# Reading the R81 face of an NlpC/P60 domain, one swap at a time

R81 is the residue to look at first. This arginine sits on a strand of the target, and in the starting design the binder's helix 4 ran past it with three aspartates (D68, D71, D75) and an isoleucine (I72). More positive charge surrounds it, from the target's R49, R53 and R60, while L52, M57 and L84 supply a greasy patch that the binder's F52, on helix 3, covered.

The target is an NlpC/P60 domain-containing protein from unclassified *Pseudomonas*; the binder is an 82-residue minibinder. Structures and outcomes alike were computed, not measured, so real binding could differ from what is described here.

Target sequence: MTDLANYMRAPYVDGARGPLAFDCWGLCVAIRTGVFGLPLLPSLGSVGRNRLRDNTMAYRELKQGMKECSPEPGAIAAVFRGQLMAHVGVVVEIEGRLKVIDTNPGGVRVRTVRDFESDYPRVVYYK

Starting binder sequence: QKLYELLSEEDFEKLFENIKEGDLEKFMEIIRKYLGSLSDDQFDRIADIVEFLIEMQQEEEFPLNFNDFKDIMIDQLKALEQ

Here is the predicted structure of the unmutated complex.
Amino acid sequence: MTDLANYMRAPYVDGARGPLAFDCWGLCVAIRTGVFGLPLLPSLGSVGRNRLRDNTMAYRELKQGMKECSPEPGAIAAVFRGQLMAHVGVVVEIEGRLKVIDTNPGGVRVRTVRDFESDYPRVVYYK
Amino acid sequence: QKLYELLSEEDFEKLFENIKEGDLEKFMEIIRKYLGSLSDDQFDRIADIVEFLIEMQQEEEFPLNFNDFKDIMIDQLKALEQ
């Protein structure tokens, strides 16, 4: 998967939906559509400064339409703290290895699924 | 120095008790005491998160545990440092 370069250089900005900057949900929406050709997920732009509330409300609204799965390219990697969705990334395949691409303040990271799960012990995948 | 390093484990425990008691005012008193350099906007952002956590505790049959609370607060304090 060689078309991730522009995503990897984009800075983190709360509420950003691309193309120049993203927050964590915005990056996932953009990659799923732009790289995987998957149906556009709701943008869910943040009006407030409460990413945790926005992510958790989005998850509660969307879980009825998505199925829990093993990590596979295009899947959402949802990070939970208790019942709250604190963070989100997308599974990609790079040189035959499954990795998660995500963004936080400080920028985009790409880590193996194993390394991502070592940083975030409660991850559930959805497609 | 990271903001979350200014709070001891005991400080996080006191903060968690305020979540369980639904006491936003006491929570924010501790935040202002130990993180006094934050801007008004940053305090407002913390207050918004804390109000949400209090709401979730009231909706749930089982409470958020301490470790999840601490991880959430650390996440939020890191986000303020952007």

Each trial was compared with the parent sequence, meaning the best design so far.

## Trial 1: R to S at position 45, D to S at position 68, D to I at position 75

Predicted affinity decreased sharply with these three swaps, and the parent sequence stayed. R45 had paired with the target's D14, though close to the like-charged R49. D68 had hydrogen-bonded to G82's backbone and paired with R122, and D75 had paired with R81. The variant gave no reliable complex to inspect. Losing several charged partners at once may explain the drop, but the trial cannot divide the blame.

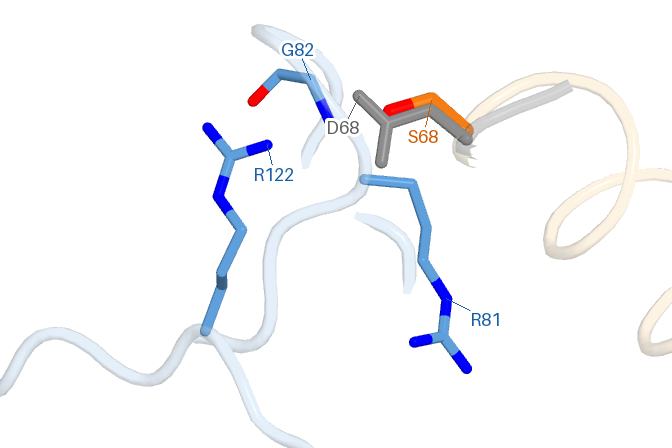
D to S at position 68, laid onto the earlier design's pose, with the old side chain in gray, the new one in orange and the target's R81, G82 and R122 in blue. In every panel, a dashed line is a polar contact in that particular model; the discussion ignores those that don't recur across predictions.

## Trial 2: A to L at position 79

Predicted affinity increased, and this variant became the parent sequence. Position 79 lies near the end of helix 4, where alanine only just reached the target's P105. Leucine made fuller contact with it. The likely reason is size: a larger apolar side chain covers more of an apolar neighbor.

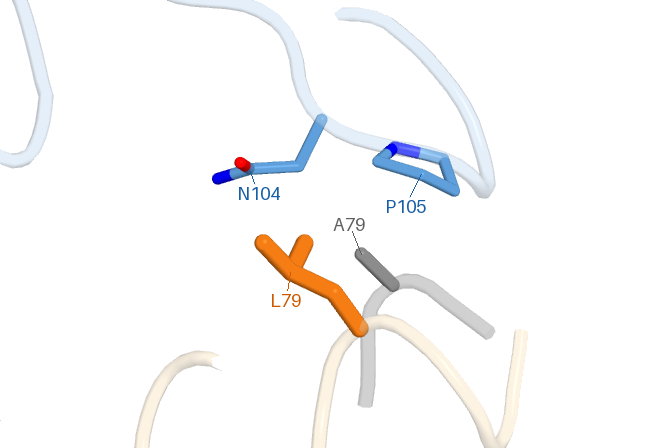
A to L at position 79, with the target's N104 and P105.

## Trial 3: L to K at position 6

Predicted affinity was essentially unchanged, so the parent sequence was kept. Position 6 is in a loop near the start of the binder, and neither leucine nor lysine held a steady contact with the target. That fits the flat result.

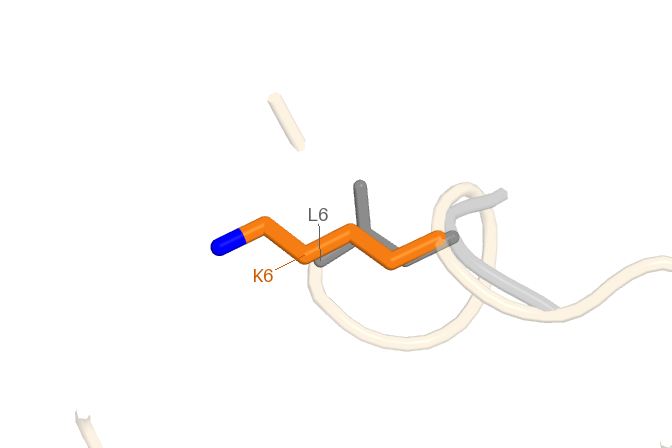
L to K at position 6, with no target residue close enough to be drawn.

## Trial 4: D to R at position 75

This time one of the trial 1 positions was changed alone. Predicted affinity decreased, and the parent sequence stayed. D75 had formed a salt bridge with the target's R81; R75 hydrogen-bonded to N104 instead. The binder's M56, E59 and F62 also gained contacts with Q83, yet these did not make up the difference. Probably the swap cost an attraction of opposite charges and put a positive charge in a positive neighborhood.

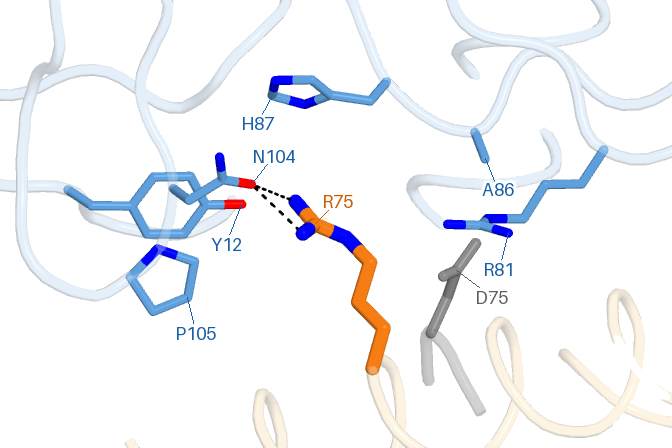
D to R at position 75, with target residues including R81, N104 and P105.

## Trial 5: M to N at position 56

Predicted affinity held about level, and the swap was not carried forward. On helix 3, M56 had touched the target's R60 and L84, while N56 kept only the L84 contact. The R60 contact therefore seems to have contributed little here.

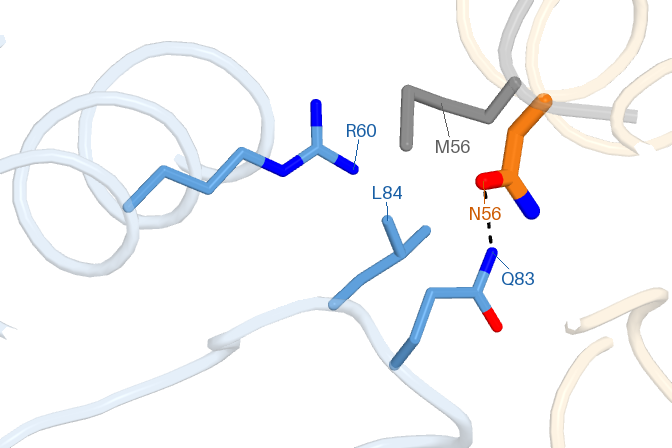
M to N at position 56, with the target's R60, Q83 and L84.

## Trial 6: D to N at position 44, F to P at position 52, I to V at position 72

The three swaps together brought a large decrease in predicted affinity, leaving the parent sequence in place. D44 had no steady target contact. F52 had covered L52, R53, T56, M57 and L84, and I72 had rested against L52 and R81. No trustworthy complex came out of the modelling. Proline tends to disrupt helices and lacks phenylalanine's bulk, which makes it a suspect, but this trial alone cannot single it out.

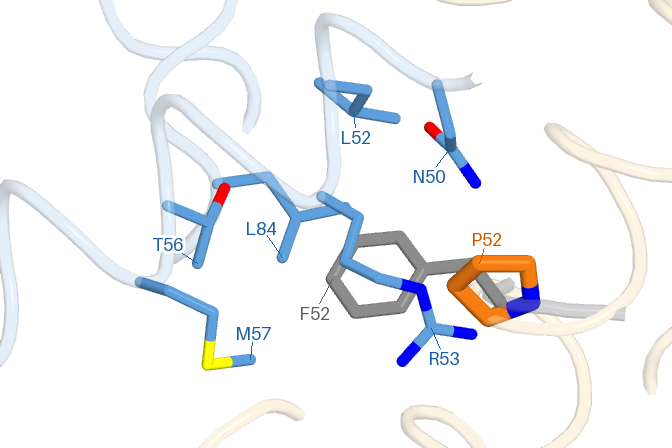
F to P at position 52, laid onto the earlier design's pose, with the target's N50, L52, R53, T56, M57 and L84.

## Trial 7: F to M at position 62

Predicted affinity barely moved, and the parent sequence stayed. Both side chains, in the loop after helix 3, lay against the target's Q83. Elsewhere, the binder's E60 gained a salt bridge with R60 while M56 lost its contact with that same arginine. Methionine is also large and apolar, which may be why it could stand in for phenylalanine.

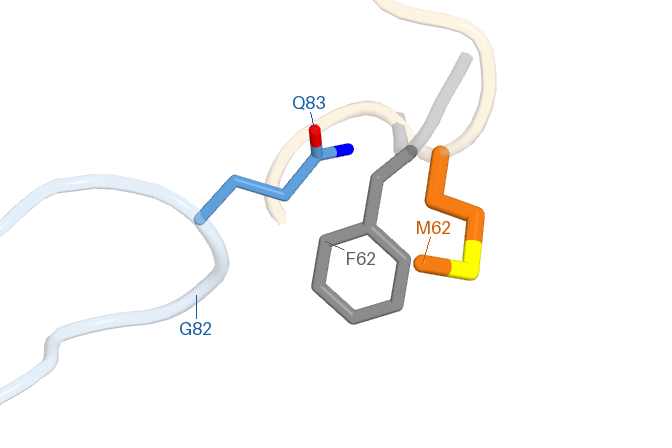
F to M at position 62, with the target's G82 and Q83.

## Trial 8: F to H at position 52

Here position 52 was changed by itself. Predicted affinity fell by a large margin, and the swap was dropped. The parent's phenylalanine touched five target residues, L52, R53, T56, M57 and L84; with histidine, the model offered no dependable pose. Histidine keeps an aromatic ring but is smaller and more polar, a poorer match for the apolar part of this patch.

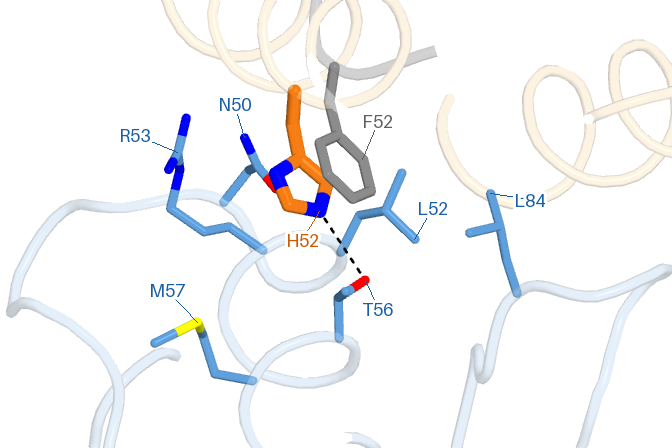
F to H at position 52, with the target's N50, L52, R53, T56, M57 and L84.

## Trial 9: D to E at position 71

Predicted affinity stayed about the same, and so did the parent sequence. D71, on helix 4, lay against the target's R81 in the parent. E71 did too, and added a salt bridge. Both side chains carry a negative charge, which may be what matters most beside R81; the extra salt bridge brought no visible gain.

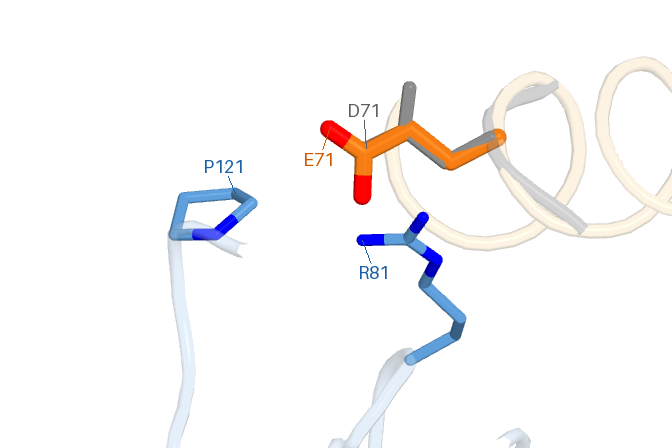
D to E at position 71, with the target's R81 and P121.

## Trial 10: I to R at position 72

A large decrease in predicted affinity followed, and the parent sequence stayed. I72 had rested against the target's L52 and R81. With arginine there, no confident complex was obtained. Arginine replaces an apolar side chain with a positively charged one next to another arginine, a plausible source of the trouble.

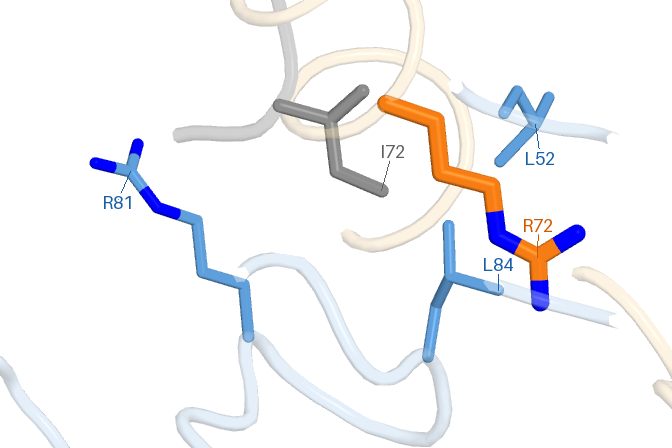
I to R at position 72, with the target's L52, R81 and L84.

## Trial 11: L to R at position 53

Predicted affinity again dropped heavily, so nothing was carried forward. L53, on helix 3, had made only marginal contact with the target's L52 and L84, and the variant yielded no reliable pose. Contacts that slight do not account for so large a fall. A charge placed near apolar residues may be part of it.

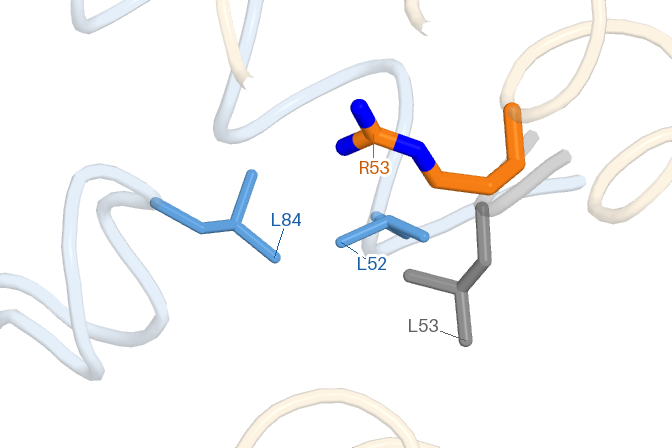
L to R at position 53, with the target's L52 and L84.

## Trial 12: D to E at position 44

No real change in predicted affinity appeared, and the parent sequence stayed. D44 had no steady target contact, and E44 came only marginally close to R49. The charge was the same and the new contact faint, consistent with a neutral outcome.

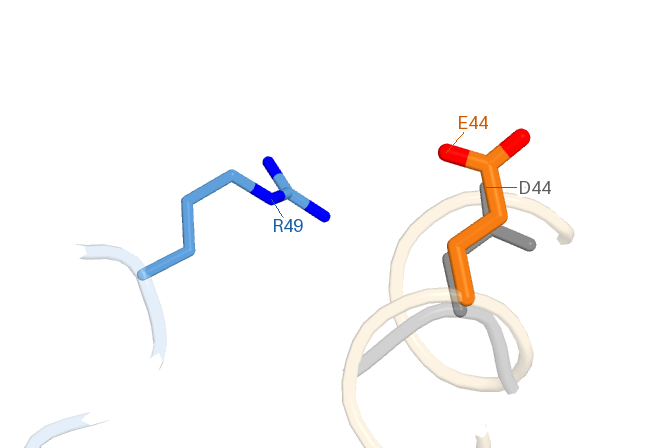
D to E at position 44, with the target's R49.

## Trial 13: P to K at position 63

Predicted affinity increased, and the variant became the parent sequence. P63, in the loop between helices 3 and 4, had no steady target contact. K63 made a hydrogen bond to the target's Q83 through its backbone, while the binder's M56 lost its contact with R60. Proline's backbone is less able to hydrogen-bond than lysine's, so the gain may owe more to removing proline than to lysine's charge.

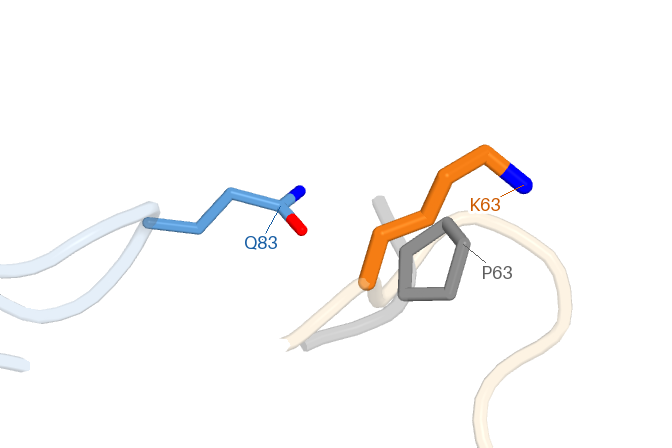
P to K at position 63, with the target's Q83.

## Trial 14: D to E at position 40, V to A at position 50, L to I at position 79

Together these swaps caused a large decrease in predicted affinity, and the parent sequence was retained. Positions 40 and 50, both on helix 3, had no steady target contact before or after. L79 had touched the target's R51 and P105; I79 kept only P105. One lost contact does not explain a fall this size, and the trial does not show which swap was responsible.

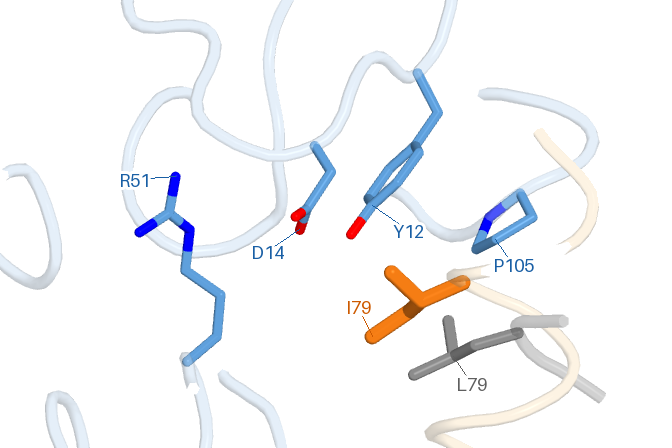
L to I at position 79, with the target's Y12, D14, R51 and P105.

## Trial 15: L to K at position 6

The swap from trial 3 was repeated on the newer parent sequence. Predicted affinity was again about unchanged, and the swap was left out. Neither side chain held a steady target contact, which suits a neutral position.

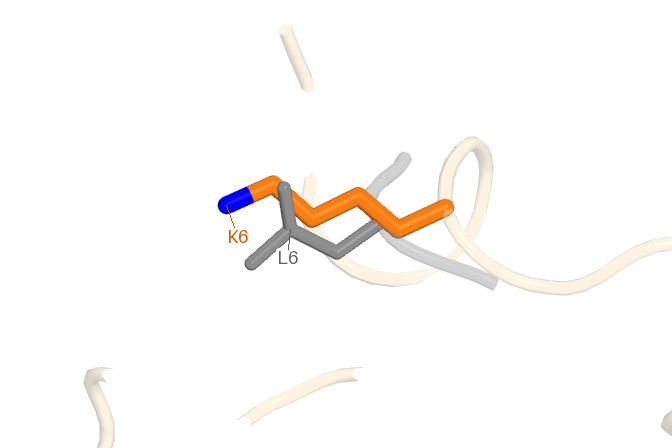
L to K at position 6 in the newer parent, with no target residue close enough to be drawn.

## Trial 16: N to A at position 18, Y to N at position 34, L to Q at position 64

Predicted affinity increased, and all three swaps entered the parent sequence. Positions 18 and 34, on helices 1 and 2, had no steady target contact before or after. L64 had none either, but Q64 rested against the target's G82 and hydrogen-bonded to Q83's backbone. The binder's E61 gained a salt bridge with the target's K63, and F62 reached T56 and Y59. In exchange, I49 lost N50 and L52, and F52 lost L84. Glutamine's polar side chain is a plausible contributor, though three swaps arrived together.

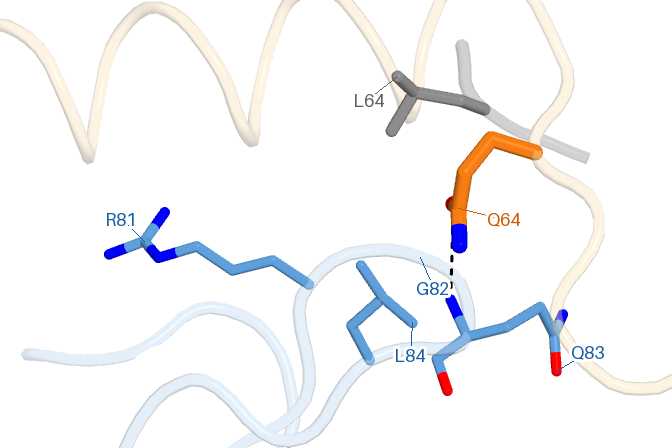
L to Q at position 64, with the target's R81, G82, Q83 and L84.

## Trial 17: Q to L at position 64

This reversed one swap from trial 16 and kept the other two. Predicted affinity decreased, so Q64 stayed in the parent sequence. L64 lost the contacts with G82 and Q83, and the E61 and F62 contacts gained in trial 16 went too. I49 regained L52, F52 regained L84, and E61's backbone hydrogen-bonded to Q83, without compensating. Leucine's side chain cannot hydrogen-bond, so glutamine appears to have helped in its own right.

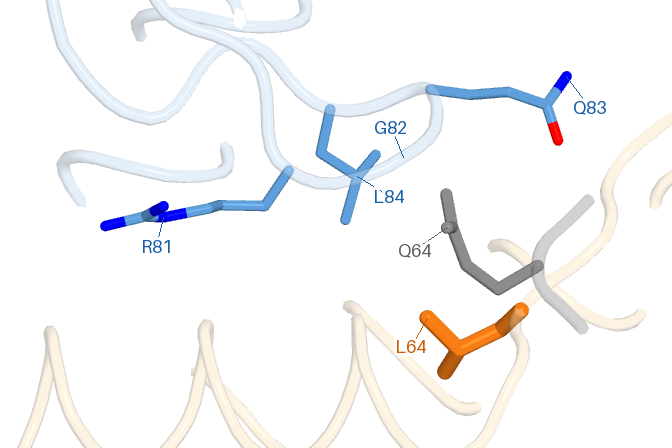
Q to L at position 64, with the target's R81, G82, Q83 and L84.

## Trial 18: E to D at position 55

Predicted affinity was about the same, and the parent sequence stood. E55, on helix 3, had formed a salt bridge with the target's R53; the shorter D55 held no steady contact. That salt bridge therefore seems to have added little to the prediction.

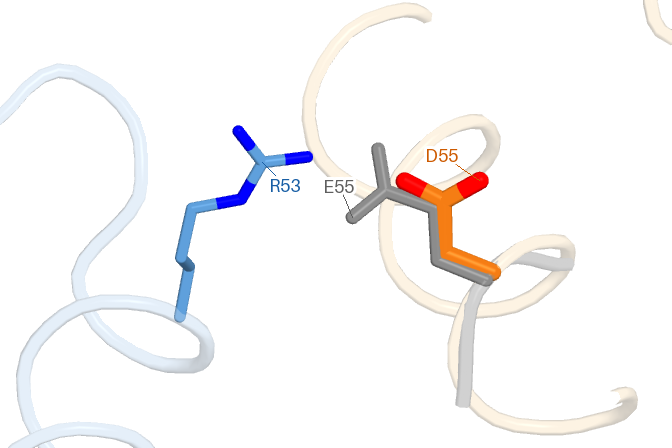
E to D at position 55, with the target's R53.

## The overall best

The best design was the parent sequence left after trial 16, carrying A79L, P63K, N18A, Y34N and L64Q. Its predicted affinity showed a large increase over the starting design.

Final binder sequence: QKLYELLSEEDFEKLFEAIKEGDLEKFMEIIRKNLGSLSDDQFDRIADIVEFLIEMQQEEEFKQNFNDFKDIMIDQLKLLEQ

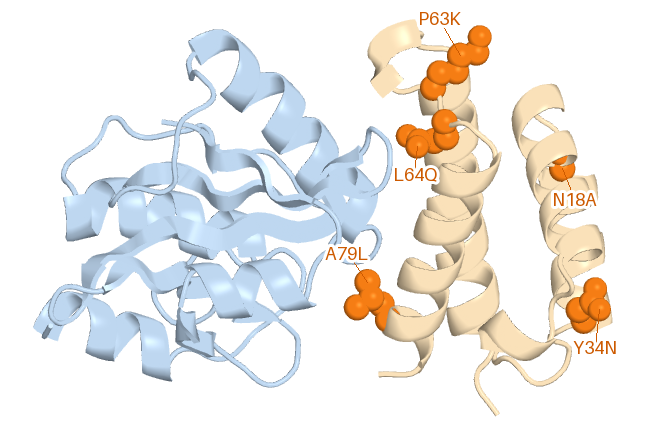
The whole final complex, with the target in pale blue, the binder in pale orange and the side chains that differ from the start as orange spheres.

## What this target wants from a binder

The predictions favor an apolar anchor on helix 3 facing the target's L52, T56 and M57. Phenylalanine at position 52 filled that role; histidine alone was heavily penalized, and proline failed in company. On helix 4, position 72 favors an apolar side chain: arginine fared very badly, while valine was tried only alongside other swaps.

Around the target's R81, the predictions favor negative charge. Position 71 accepted aspartate or glutamate, and position 75 did better with aspartate than arginine. D68 and R45 were changed only in a group, so their separate value is open.

Near the target's G82 and Q83, glutamine at position 64 is the best-supported choice, because reversing it alone lowered predicted affinity. Lysine was favored over proline at position 63, although its hydrogen bond to Q83 is not among the final design's listed contacts, so the reason remains tentative. At position 79, leucine beat alanine; isoleucine is unresolved.

Other positions were forgiving. Position 62 took phenylalanine or methionine, position 56 methionine or asparagine, and position 55 glutamate or aspartate, while position 6 had no visible role. What the predictions advise against is arginine at positions 53, 72 and 75, and giving up the bulky apolar side chain at position 52.